The starting design was a 91-residue minibinder modelled against small ribosomal subunit protein bS6 from the Microgenomates group.

Target: MQKYELTLVLDGKDSAAKKKAVTESIEKIVALGKGKINKANEWGVRDLAYKIGKSTSGVYLHFPLELETEVAQNLLAKIRANEDIIRHLLVKQGR

Starting binder: GVRTYNLKARFKENGGKETDVTLIIDTDKEEVTLTIDGKTYIQKGNPVMYEYDGKKRIIVQTPDKDYFFVIDEDGNPTPTISEDGPPFVIQ

Predicted complex (target, then binder):
């Protein structure tokens, strides 16, 4: 079991329902892999310094996770397939 | 105020070669300057900054990718290892 931080960027104009759907998809993958997820944090809508596709603003979601390495790879595959996620960063925490 | 970080990092796209990185955060001008291997990016606006587990995180956006830094309790960026996405930073 390894500690990770997942940061996702969605279009800043996305609805609360879309943000919830993305959050639930992350929670499902973590639960299926018997990982641990702390409550997601949202850091508000911010203008993007550079456009990402057509998006000019972004909302940042942060997920503190504990996952087996295989589960982390499955999570990344699902993130890459989700077109609502315009940027992602999965960082393994070091000590 | 203005804070400057000078560090060495390794990136996946150059095979893990040790690379000079300079990060300048000017909160008065609301501007971030990131120099990697002699190439400079200027981000207008403040970086994305947040705190988790007692340590600040800074995300700097460029046109191609984002860079992630964890700031330790002494105020220094610490290395991170990205599993996927933008390149990682190693001391």
């Amino acid at each position: 079991m390894q500690k990770y931080e997942l940061t996702l960027v969605l279009d800043g104009k996305d609805s609360a329902a879309k943000k919830k759907a993305v959050t639930e998809s992350i929670e499902k993958i973590v639960a299926l892999g018997k990982g641990k997820i702390n409550k997601a944090n949202e850091w508000g809508v911010r203008d993007l310094a550079y456009k990402i596709g057509k998006s000019t603003s972004g909302v940042y979601l942060h997920f503190p996770l504990e996952l087996e390495t295989e589960v982390a790879q499955n999570l990344l595959a699902k993130i890459r397939a989700n077109e609502d996620i315009i940027r992602h960063l999965l960082v393994k925490q070091g000590r | 105020g203005v804070r400057t970080y000078n560090l060495k990092a390794r990136f996946k796209e150059n095979g893990g070669k040790e690379t000079d990185v300079t990060l300048i955060i000017d909160t008065d001008k609301e501007e971030v300057t990131l120099t990697i291997d002699g190439k400079t990016y200027i981000q207008k606006g403040n970086p994305v900054m947040y705190e988790y587990d007692g340590k600040k995180r800074i995300i700097v956006q460029t046109p191609d990718k984002d860079y992630f830094f964890v700031i330790d309790e002494d105020g220094n960026p610490t290395p991170t290892i990205s599993e996927d996405g933008p390149p990682f930073v190693i001391q």

The binder lay across the target's sheet. Its Tyr50, Tyr52 and Ile59 covered target Trp43, Tyr60, His62 and Pro64, while its Ile81 and Glu83 paired backbones with target Lys92 and Leu90. All structures and outcomes here were computed, not measured. Each round altered the best design so far, called the parent.

## Round 1: P79K

Of the parent and the P79K variant, neither was predicted to bind better. Pro79, in a binder loop, had no steady target contact. Lys79 formed a backbone hydrogen bond with target Gly94, but binder Asp66 lost its salt bridge to target Arg87, perhaps cancelling the gain. The parent was retained.

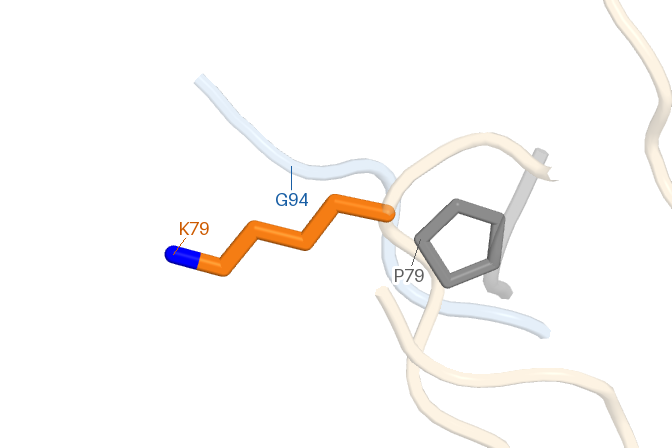
P79K near target Gly94, with the old binder overlaid on the new pose, the old side chain gray, the new one orange and target residues blue. The close-ups each come from a single predicted structure, whose polar contacts are dashed; the description keeps to bonds found in a majority of the models.

## Round 2: K65V and F68M

K65V and F68M together rendered the binder more potent in the prediction, and both were kept. Loop position 65 only grazed target Arg87 before and after. On a binder strand, Phe68 had touched target Leu89 and Val91, whereas Met68 touched only Val91. New backbone hydrogen bonds, from binder Asp64 to target Arg87 and binder Pro79 to target Gly94, may have helped, though neither change could be credited alone.

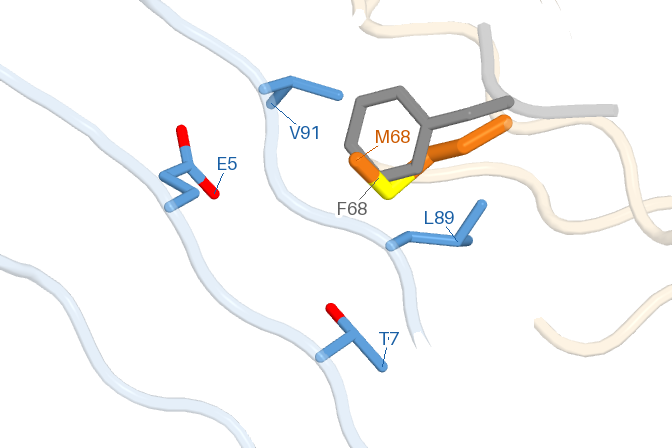
F68M with target Glu5, Thr7, Leu89 and Val91.

## Round 3: V48P

The binder was altered by V48P, and its modelled grip tightened. Loop residue Val48 had rested against target Arg46 and Tyr60; proline kept only Tyr60. Elsewhere, binder Asp64 lost its bond to target Arg87, but packing grew around target Arg87 and Gly94. Proline restricts the backbone and may have steadied the loop. It was carried forward.

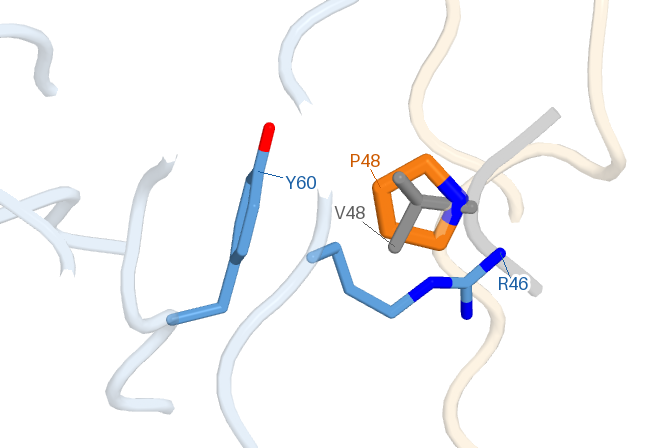
V48P with target Arg46 and Tyr60.

## Round 4: P79Q and E83S

Computation placed P79Q with E83S below the parent. Gln79 traded proline's contacts with target Gly94 and Arg95 for a hydrogen bond to the Lys92 backbone. Ser83 touched target Leu89 but lacked glutamate's packing, backbone pairing with Leu90 and salt bridge to Lys92. Binder Ile81 also lost its backbone pairing, suggesting that this edge had come loose. The pair was dropped.

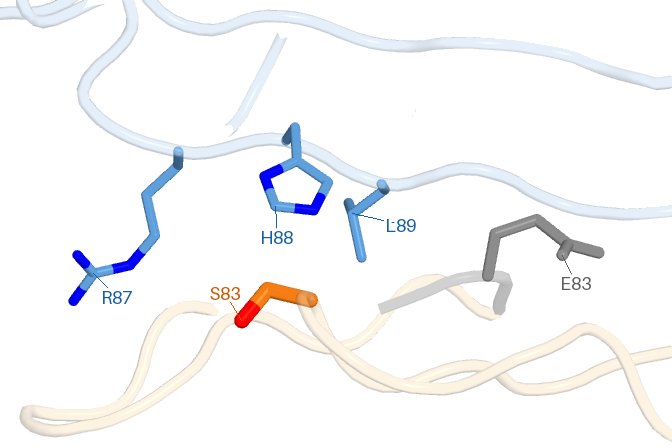
E83S with target Arg87, His88 and Leu89, the old binder overlaid on the new pose.

## Round 5: P77I and D84S

With P77I and D84S, predicted affinity rose, and this variant became the parent. Loop position 77 made no lasting target contact either way. Asp84 had engaged target Leu76, Arg80 and His88, whereas Ser84 lay against Leu89 and hydrogen-bonded to the Leu90 backbone. A small hydroxyl side chain may have suited this strand edge, although the changes were not separated here.

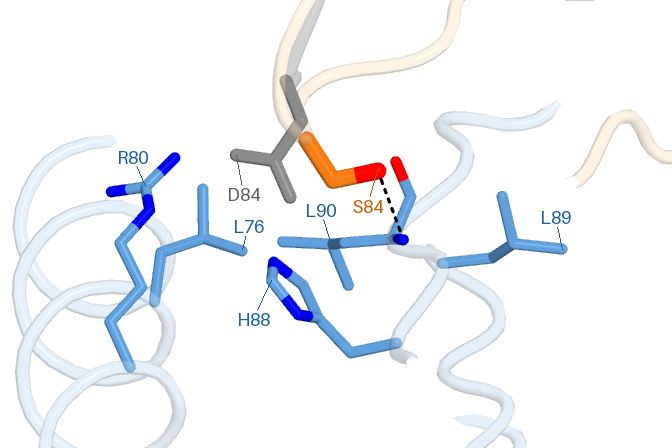
D84S with target Leu76, Arg80, His88, Leu89 and Leu90.

## Round 6: I24V

The I24V variant was expected to associate about as readily as the parent, which stayed in place. Neither side chain at this strand position steadily touched the target, so trimming it plausibly mattered little.

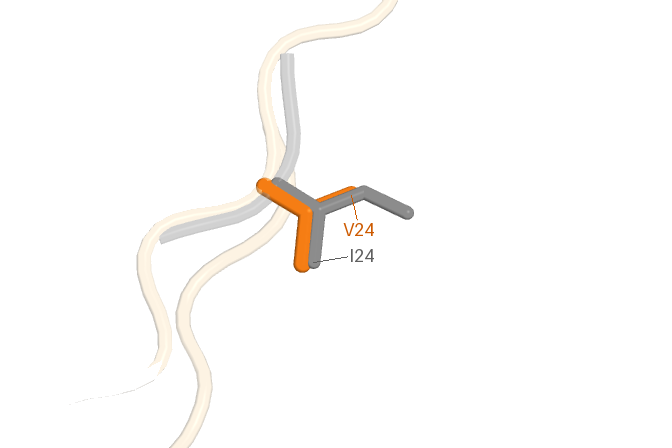
I24V, with no target residue near enough to be drawn.

## Round 7: Y67N and I81Y

Between the parent and the variant with Y67N and I81Y, the parent was by far the better predicted binder. Strand position 67 remained marginal to the interface. Tyr81 left isoleucine's partner, target Lys92, for Leu76 and Leu90. The pose shifted, pulling binder Tyr52 off target His62 and Pro64, and binder Ile59 off Tyr60. The bulky ring may have forced the strands out of register. Both changes were discarded.

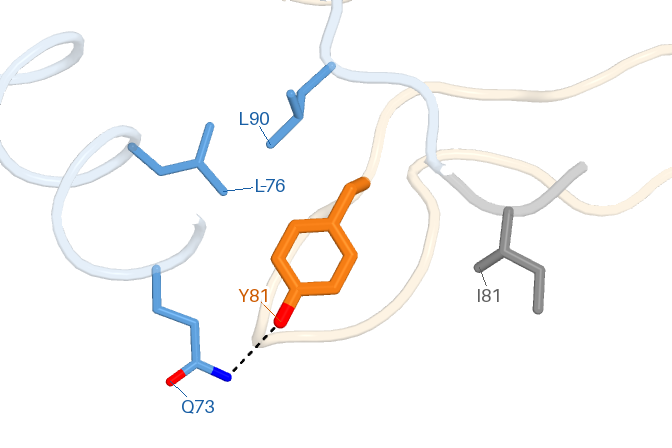
I81Y with target Gln73, Leu76 and Leu90, the old binder overlaid on the new pose.

## Round 8: Y52F and T62D

Y52F and T62D made the binder less potent in the model and were set aside. Phe52 still covered target His62 and Pro64, and Asp62 kept threonine's backbone hydrogen bond to target Arg87. The contacts did not explain the decline.

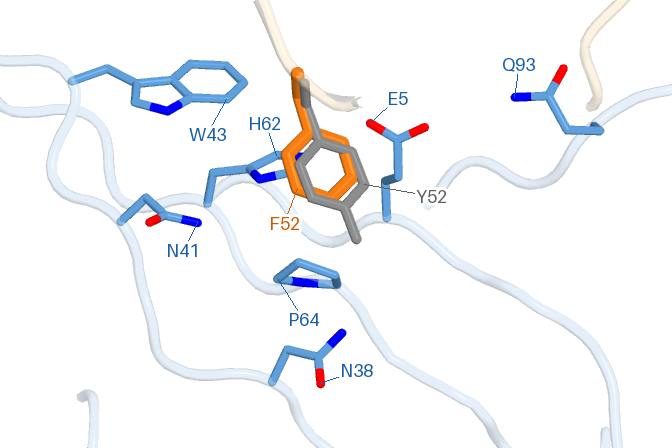
Y52F with target residues including Asn38, His62 and Pro64.

## Round 9: Q43E and I81L

After Q43E and I81L, the computed grip was much looser, so the parent stood. Strand residue 43 still touched target Ala49, now carrying a negative charge. Leu81 preserved the backbone pairing with target Lys92 but lost isoleucine's packing against it. Either the charge or the altered branching could have been responsible.

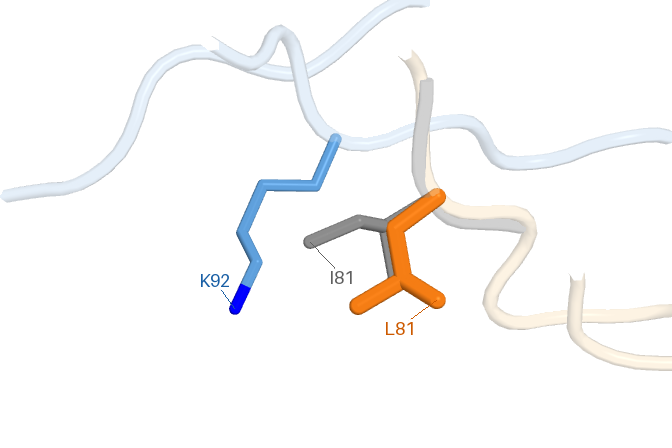
I81L with target Lys92.

## Round 10: P48V and S84M

The prediction put P48V with S84M far below the parent, and neither was kept. Val48 touched target Tyr60 as proline had, but undid an earlier favorable change. Met84 abandoned serine's contacts with target Leu89 and Leu90 for helical Ala72, Gln73 and Leu76. Its greasy side chain could not replace the hydroxyl's hydrogen bond, which probably added to the cost.

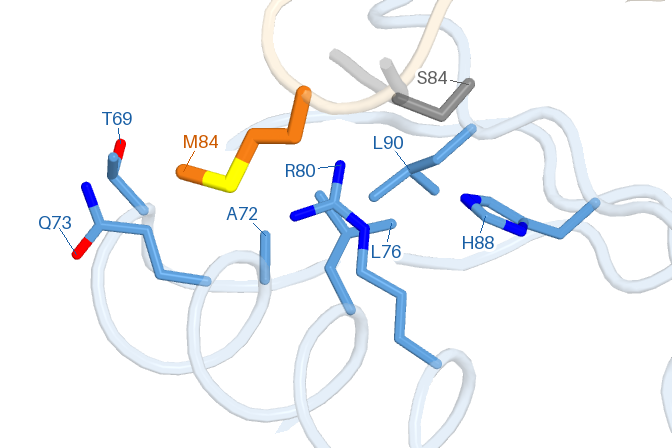
S84M with target residues including Ala72, Gln73, Leu76 and Leu90.

## Round 11: T62Y

With T62Y, predicted affinity fell. The backbone of loop residue Thr62 had hydrogen-bonded to target Arg87, which Tyr62 merely brushed. The larger side chain may have disturbed the loop, and a regained salt bridge from binder Glu83 to target Lys92 did not compensate. Threonine stayed.

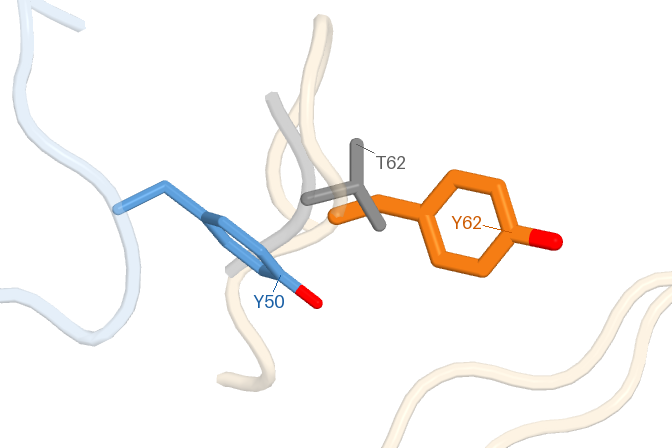
T62Y with target Tyr50.

## Round 12: Y52N and T80E

The variant carrying Y52N and T80E was modelled to associate far less readily and was dropped. Asn52 hydrogen-bonded to target Glu5 but lacked a ring to cover His62 and Pro64. Glu80 touched target Val91 as threonine had, putting a charge beside a nonpolar group, and neighboring binder Ile81 lost its hold on target Lys92. Both sites may have contributed.

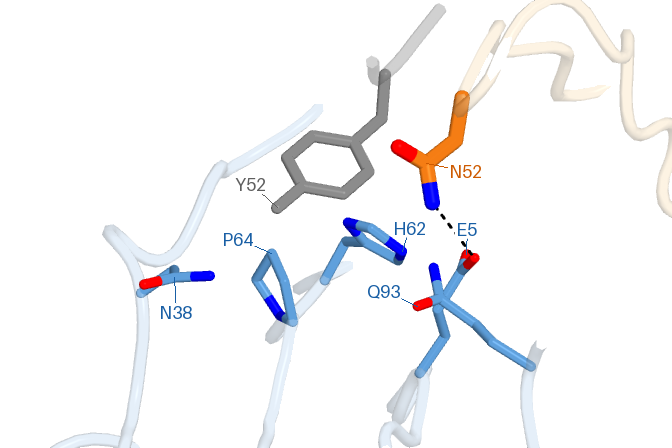
Y52N with target residues including Glu5, His62 and Pro64.

## Round 13: I81V

Compared with the I81V variant, the parent was the better predicted binder and was retained. Valine kept the backbone pairing with target Lys92 but no longer packed against it. This lone change suggested that isoleucine's extra carbon mattered, probably by reaching lysine's nonpolar stem.

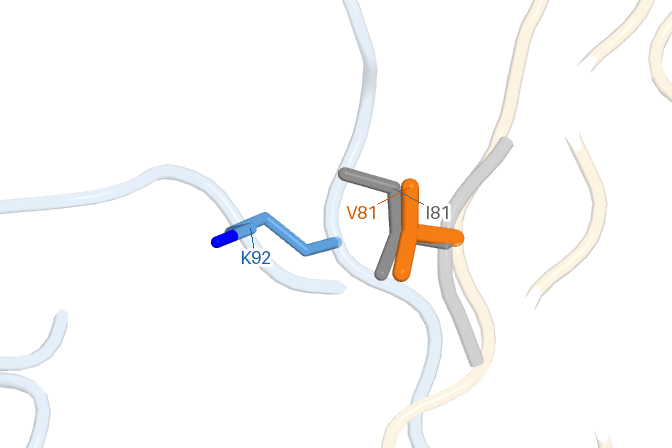
I81V with target Lys92.

## Round 14: Y52R and P79A

Y52R and P79A left the binder far less potent by computation and were discarded. Arg52 kept contact with target Pro64 but lost His62, while position 79 went from skimming target Gly94 to skimming Arg95. A flexible, charged chain was probably a poor substitute for the ring, though alanine's share was unknown.

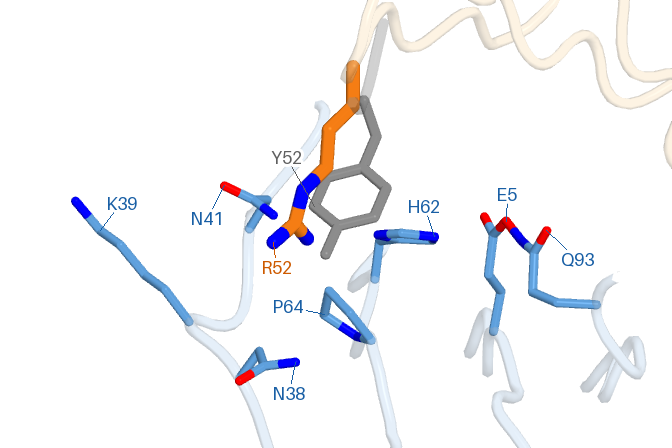
Y52R with target residues including His62 and Pro64.

## Round 15: G15D and Q43N

The binder received G15D and Q43N, and its predicted grip tightened, making this the new parent. Loop position 15 had no steady target contact before or after, and Asn43 touched target Ala49 as glutamine had. Binder Tyr41 gained packing on target Tyr50, as did binder Pro79 and Ile81 on Gly94. The benefit may have been indirect and could not be assigned to either change.

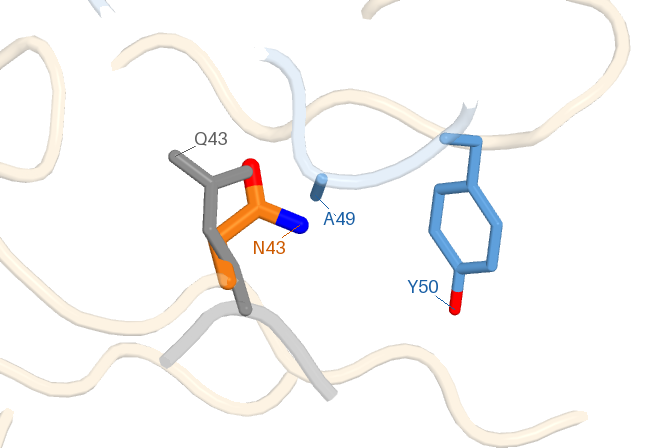
Q43N with target Ala49 and Tyr50.

## Round 16: S84D

S84D ranked below the parent in predicted binding. Aspartate regained target Leu76, His88 and the salt bridge to Arg80, but gave up serine's contacts with Leu89 and the Leu90 backbone. This isolated reversal suggested that the strand-edge hydrogen bond was worth more than the charge pair. Serine stayed.

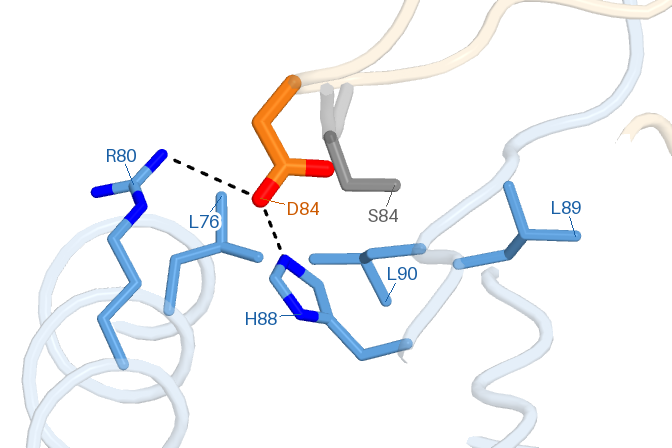
S84D with target Leu76, Arg80, His88, Leu89 and Leu90.

## What the predictions favored

The best design came from round 15 and carried G15D, Q43N, V48P, K65V, F68M, P77I and D84S. It ranked far above the start, with a confidently predicted interface.

Final binder: GVRTYNLKARFKENDGKETDVTLIIDTDKEEVTLTIDGKTYINKGNPPMYEYDGKKRIIVQTPDVDYMFVIDEDGNITPTISESGPPFVIQ

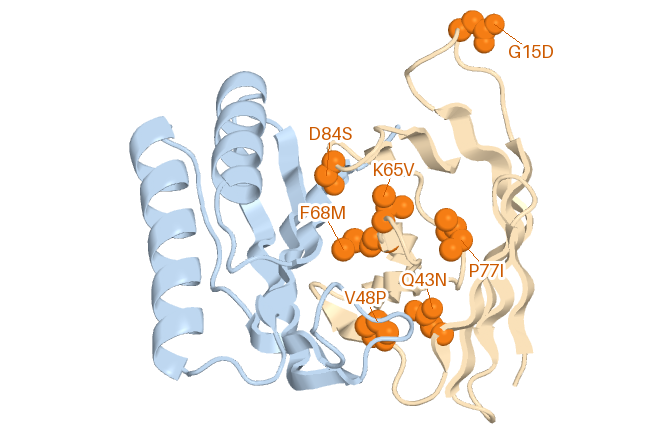
The final complex, with the target pale blue, the binder pale orange and side chains differing from the start as orange spheres.

Along the target's Leu89 to Gly94 stretch, the predictions favored backbone pairing supported by well-fitted binder side chains: isoleucine at 81 against Lys92, and a small hydroxyl at 84 reaching Leu90. The best design also kept Glu83 paired with target Leu90 and Lys92, and Met68 and Thr80 on target Val91.

Across the sheet, they favored tyrosine at binder position 52 over target His62 and Pro64, with binder Tyr50 and Ile59 covering Trp43. In the loops, they favored proline at 48 and threonine at 62, whose backbone met target Arg87.

The variants to avoid, by these predictions, resized or reshaped Ile81, replaced Tyr52, put a large ring at 62, or placed aspartate or methionine at 84, although several of those changes were tried only in pairs.